Engineer: The target is an ester cyclase from Actinomycetes: MTAGHTGAEAVYARYLLVLDERRWEDLGAVVHDEVTHDGRLMTREQFADLLREDVATIPDLRYELRALVVDGDHLAARLWFDCTPVRPFRGVDTRGQRVAFAEHAFYELVDGRIRSIESVVDVDAVRRQVQGG

The starting minibinder is: MEMLILVVEVEDKEEYKEFVEVVKEVAKENGYILKVYIFSKSGKKYIMTVIPDVDDPDEAEEAILEALEEFLEEKAQ

This is the structural model for those sequences.
Amino acid sequence: MTAGHTGAEAVYARYLLVLDERRWEDLGAVVHDEVTHDGRLMTREQFADLLREDVATIPDLRYELRALVVDGDHLAARLWFDCTPVRPFRGVDTRGQRVAFAEHAFYELVDGRIRSIESVVDVDAVRRQVQGG
Amino acid sequence: MEMLILVVEVEDKEEYKEFVEVVKEVAKENGYILKVYIFSKSGKKYIMTVIPDVDDPDEAEEAILEALEEFLEEKAQ
Repeated sequence: MTAGHTGAEAVYARYLLVLDERRWEDLGAVVHDEVTHDGRLMTREQFADLLREDVATIPDLRYELRALVVDGDHLAARLWFDCTPVRPFRGVDTRGQRVAFAEHAFYELVDGRIRSIESVVDVDAVRRQVQGG
Repeated sequence: MEMLILVVEVEDKEEYKEFVEVVKEVAKENGYILKVYIFSKSGKKYIMTVIPDVDDPDEAEEAILEALEEFLEEKAQ
């Protein structure tokens, strides 16, 4: 059995840990100085601001990895969320209800740090859960 | 102190679930706080165990690997 390997999967695990623990000061270890997020170029600090806003909207946010595919410096992940927004999330007023939904994302790493993120959040699932259909 | 990231190949999703239970027992016995993930790379499946803070990552790795090897030996009987 192989142990102690480092690669894109290890960077991604560290990234999720930084997010789960809200350790924004450590983001530079896993995210590049500039990152393209869904076609928009931003600084790491601007990206951190987006992450802080997510946590402000969803204080109990946890990033559960449900699937991960790795090909060199490229990753595809399915993330799962089971959480309670305290203000409108992606334009949906959840009225304090607990919701569960997926995010699917593609990442590219440069020099061992995330440089590109393209993602889709299943907002329709959130809307259906709070509207009854 | 130090982080352990341990990657082990599994044959399929059933073996992944079995390995997760073994890793959780080692964690309980040793007081490790850990997370376990499945991922695919080059057509193969892997379990990744992450211990964010461990005093002796080599000791933790050995404990996990020994438990997984013992499980595989018992399963083969």

Analyst: All structures and binding outcomes here are predicted, not measured.

Engineer: Binder loop residue I5 rests on target A10 and R14, while V7, in strand 1, grazes target T2, A3 and E9. Does binding get worse or better with I5V and V7K?

Analyst: Worse, most likely. V5 keeps both partners, and K7 gains hydrogen bonds to the target's G4 and T6 backbone and a salt bridge to its E9. However, binder M48 leaves target A13 and binder D53 nears like-charged target E21, which may outweigh those gains.

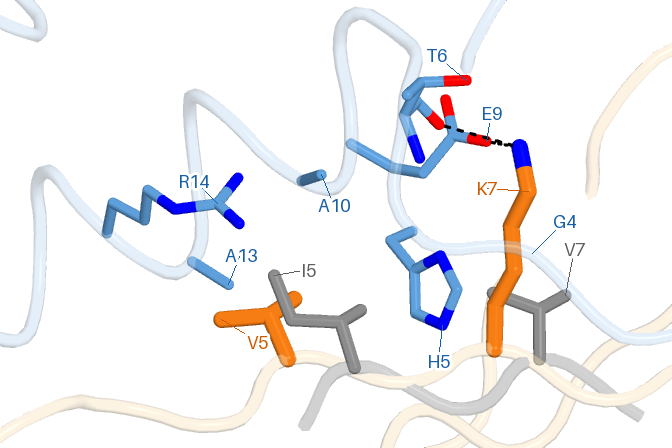
I5V and V7K (old side chains gray, new orange) beside target G4, E9 and R14 (blue). The close-ups each come from a single predicted structure, whose polar contacts are dashed; a bond that most other predictions lack is treated as absent in the text.

Engineer: In strand 2, F39 packs against target E9, L68 and V70; in helix 2, E69 meets target M1. Do F39W and E69Q hurt binding?

Analyst: Yes, predicted binding suffers badly, and no reliable complex emerges. Tryptophan may be too bulky there, though neither edit is isolated.

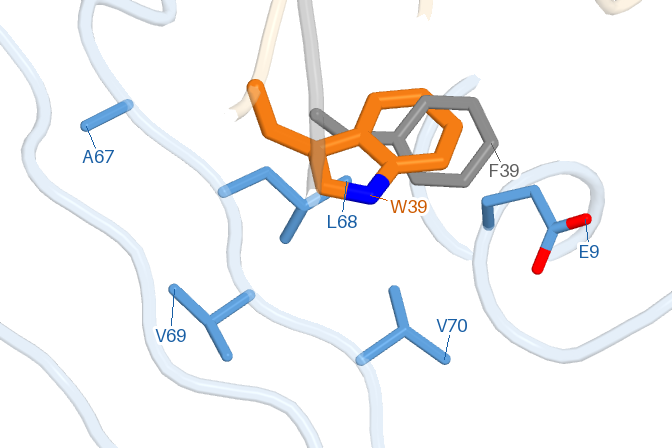
F39W laid onto the template's pose, with target E9, L68 and V70.

Engineer: L6 rests on target A3, which helix 2's E61 grazes, and strand 3's V50 brushes target A13. Could L6V, V50I and E61V boost affinity?

Analyst: No, they likely reduce it sharply. The binder's placement is uncertain, so contacts can't explain why.

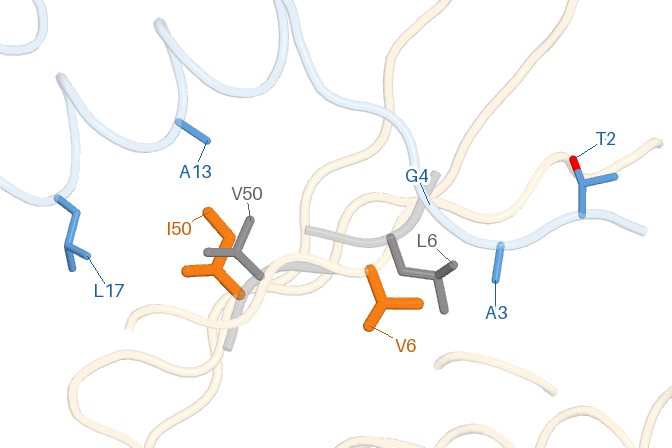
L6V and V50I near target A3 and A13.

Engineer: K28, in helix 1, has no lasting target contact, and I38, in strand 2, skims target R66 and L68. Assume K28E and I38L are introduced. Is binding predicted to drop?

Analyst: No, it's predicted to rise, and this design becomes the template. E28 still lacks a partner and L38 only skims target L68, so their contacts don't account for the gain.

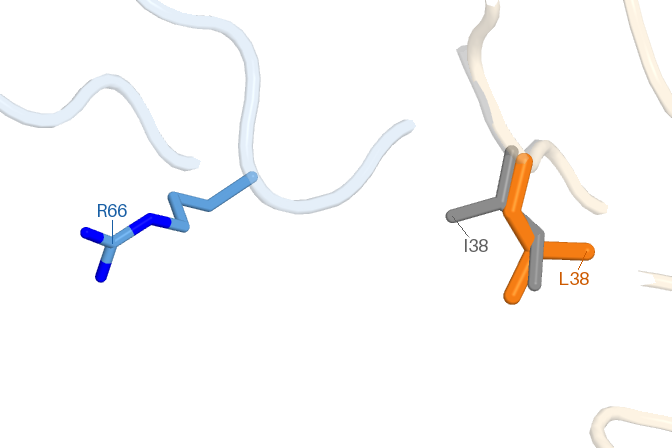
I38L beside target R66.

Engineer: Binder E61 now lies against target H5 and hydrogen-bonds to it, while binder L68 touches target M1. How does binding shift, if at all, with E61H and L68F?

Analyst: The prediction shifts downward. H61 merely brushes target M1, F68 has no stable partner, and binder L65 leaves target A3. Helix 2 seems to loosen its hold on the target's N-terminal tail.

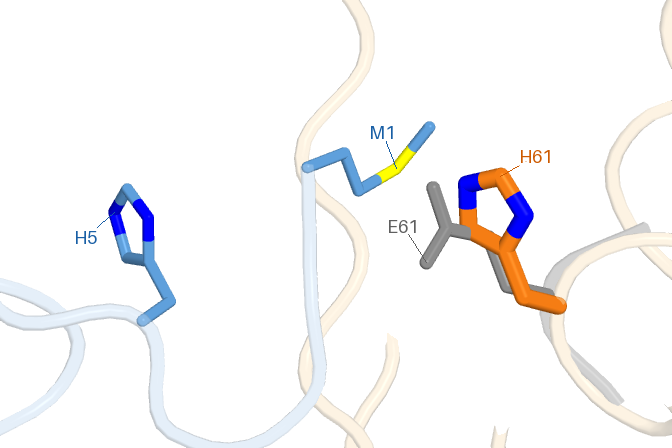
E61H with target M1 and H5.

Engineer: V7 sits against target G4, sharing a backbone hydrogen bond, and L38 skims target L68. Is the design with V7E and L38F stronger than the template, or weaker?

Analyst: Weaker, as modelled. Those contacts persist, but binder F39 loses target V70, and E7 lies against target E9, where two negative charges probably repel.

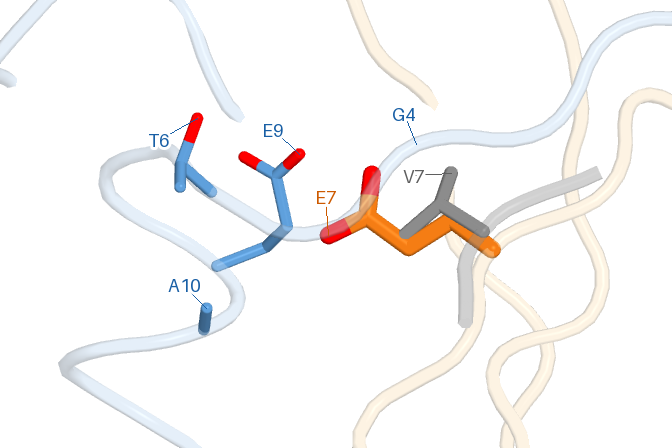
V7E near target G4 and E9.

Engineer: F39 contacts target E9, L68 and V70, and E61 bonds to target H5. Is binding worse or better with F39W and E61F?

Analyst: Much worse, most likely, with no dependable placement. Both F39W designs fare alike, casting suspicion on tryptophan, although F61 also can't make glutamate's hydrogen bond.

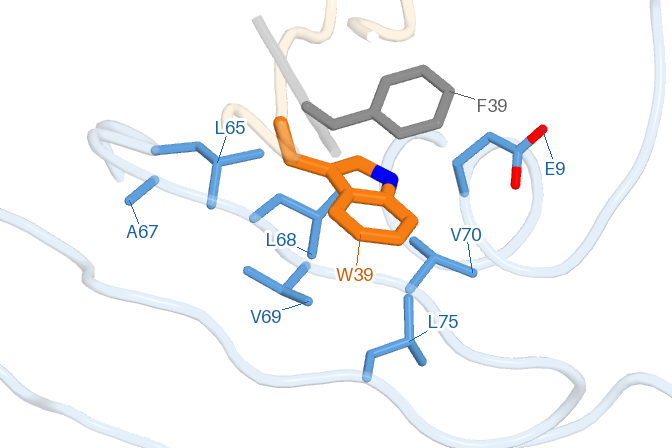
F39W overlaid on the template's pose, near target E9, L68 and V70.

Engineer: V8 touches target M1, Y37 target L65, and strand 3's P52 target L17. Do V8S, Y37V and P52Y hurt binding?

Analyst: Yes, they're expected to. The binder repositions: V37 meets target A13 and L65, and Y52 touches target L17 and R23 and hydrogen-bonds to its D26. But S8 and I5 lose their partners and V7 its backbone bond, apparently costing more than is gained.

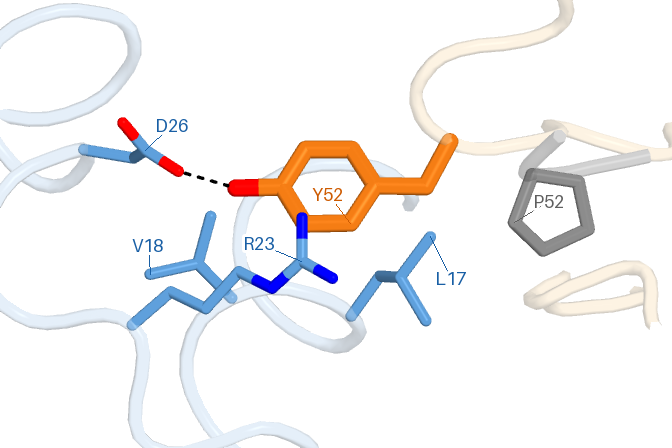
P52Y with target L17, R23 and D26.

Engineer: V7 pairs with target G4, strand 2's K35 forms a salt bridge with target D20, and E69 touches target M1. Could V7A, K35D and E69K boost affinity?

Analyst: No, they likely reduce it. A7 keeps only the backbone bond, K69 hardly reaches target M1, and the bridge disappears. Aspartate probably suits that acidic patch poorly, though all three edits lose contact.

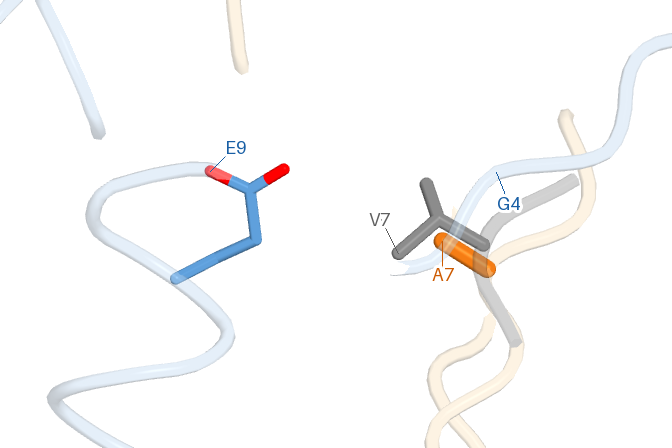
V7A beside target G4 and E9.

Engineer: V8 rests on target M1, while strand 2's K41 bridges to target E9 and touches its V70. With V8I and K41V, is binding predicted to drop?

Analyst: Yes, steeply, leaving no trustworthy arrangement. Losing the positive charge beside target E9 is one plausible cause.

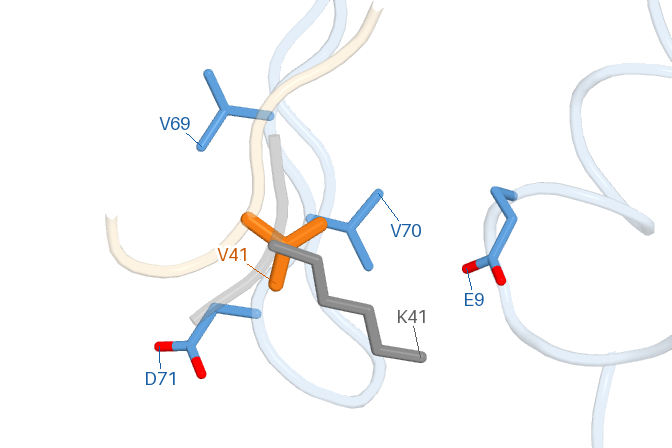
K41V laid onto the template's pose, near target E9 and V70.

Engineer: V7 pairs with target G4; in strand 2, V36 has no regular partner and S42 grazes target V70. How does binding shift with V7N, V36K and S42R?

Analyst: Strongly upward in the prediction, making this the template. N7 keeps target G4 and adds a hydrogen bond to its T6 backbone. K36 lies along target A13, L16 and L17 and bridges to its D20, while R42 bridges to target E9 and leans on its V70.

The binder also moves: K35 trades target D20 for E21 and L17, L38 gains target A13, and Y37 and F39 lose packing. Long, positive side chains plausibly fit because they cover nonpolar surface while reaching acids, but no single edit can take the credit.

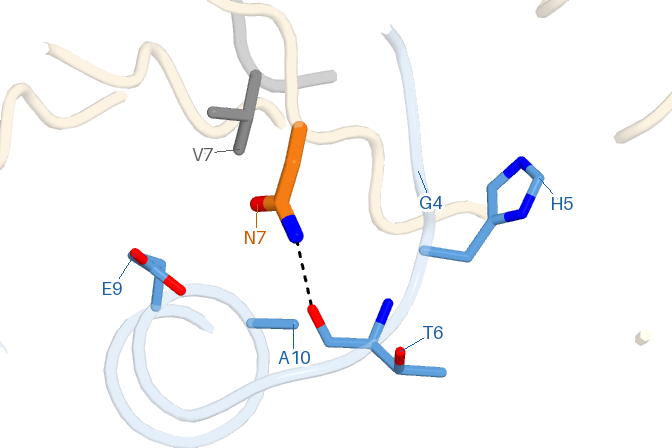
V7N with target G4, T6 and E9.

Engineer: L38 now sits against target A13 and L65, and strand 3's I47 against target E9. Do L38S and I47N make a stronger binder or a weaker one?

Analyst: A far weaker one is predicted, without a convincing complex. Polar replacements probably remove hydrophobic packing and may destabilize the binder's sheet.

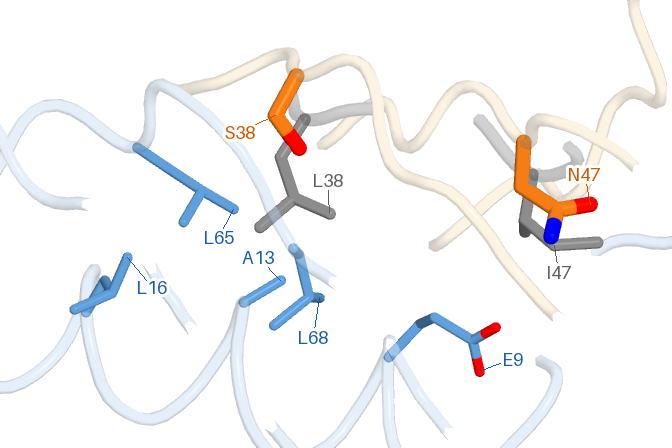
L38S and I47N near target E9, A13 and L65.

Engineer: Binder M1, in a loop, has no stable partner, F39 now only grazes target L65 and L68, and binder L68 touches target M1. Is binding worse or better with M1V, F39V and L68G?

Analyst: Much worse, most likely, and the docking is unresolved. Glycine may destabilize helix 2, and smaller side chains could leave gaps in the fold.

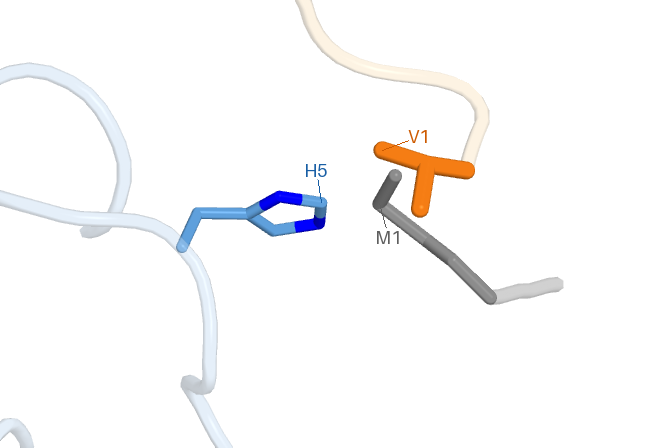
M1V with target H5.

Engineer: I5 rests on target A10 and R14, and K41 now pairs its backbone with target L68 and V70. Do I5N and K41V hurt binding?

Analyst: Yes, severely, by prediction. V41 keeps the backbone bonds, and N5 touches target A10 and bonds to its backbone, but loses target R14. That lost packing may matter, as may the missing lysine, since both K41V designs fall sharply.

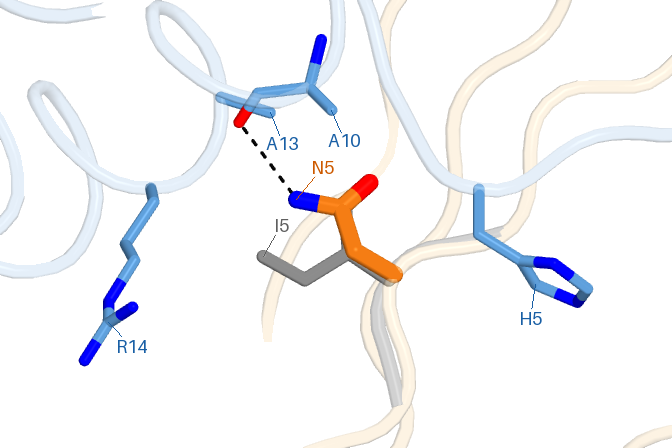
I5N beside target A10 and R14.

Engineer: L38 contacts target A13 and L65, R42 target E9 and V70, and binder L65 target A3. Could L38W, R42F and L65I boost affinity?

Analyst: No, they likely reduce it greatly, and no placement is reliable. Tryptophan may crowd the interface, and phenylalanine can't form arginine's salt bridge.

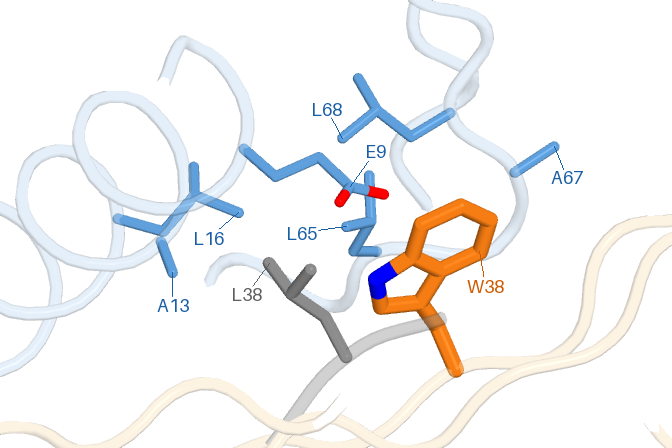
L38W among target A13, L16 and L65.

Engineer: R42 bridges to target E9, strand 3's I51 covers target A13 and L17, and E69 touches target M1. Assume R42Y, I51L and E69L are introduced. Is binding predicted to drop?

Analyst: Yes, by a lot. The binder shifts, with Y42 touching target D71 and bonding to its G72 backbone. L51 and L69 disengage, N7 swaps its bond to target T6 for one to target E9, and K36 leaves target L16. The lost bridge and packing probably both contribute.

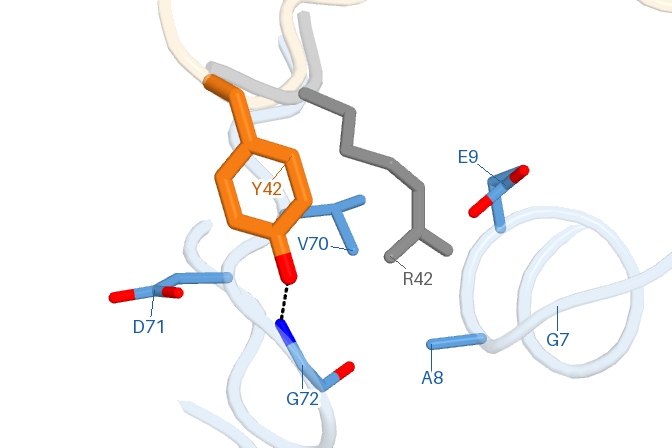
R42Y near target E9, D71 and G72.

Engineer: Which design is best overall?

Analyst: The one carrying V7N, K28E, V36K, I38L and S42R, with a confidently modelled interface and far better predicted binding than the start: MEMLILNVEVEDKEEYKEFVEVVKEVAEENGYILKKYLFSKRGKKYIMTVIPDVDDPDEAEEAILEALEEFLEEKAQ

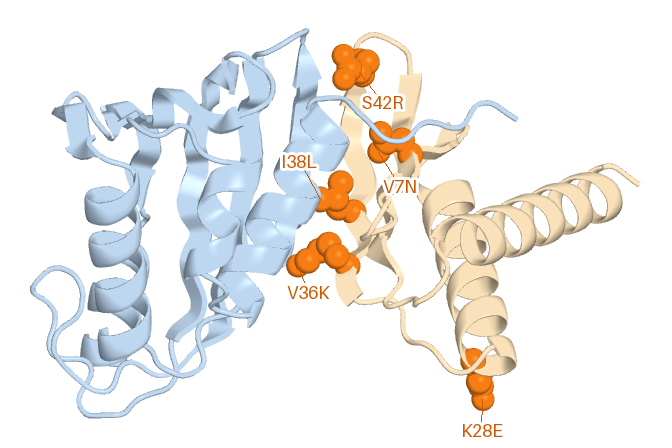
The final complex, target pale blue and binder pale orange, with side chains changed from the start as orange spheres.

Engineer: What does this target want from a binder?

Analyst: The predictions favor backbone pairing, from binder 41 to target L68 and V70, and from binder 7 and 9 to target G4 and T2. They favor long, positive side chains at binder 35, 36 and 42, facing target E21, D20 and E9, with lysine kept at 41. Medium-sized hydrophobic residues at binder 5, 38, 47 and 51 cover the target's helix, while binder N7, V8, E61, L65, L68 and E69 hold its tail.

Because the edits come in groups, individual preferences remain inferences. Still, the predictions argue against acids at binder 7 or 35, tryptophan at 38 or 39, aromatics at 42, polar replacements at the hydrophobic positions, and glycine at 68.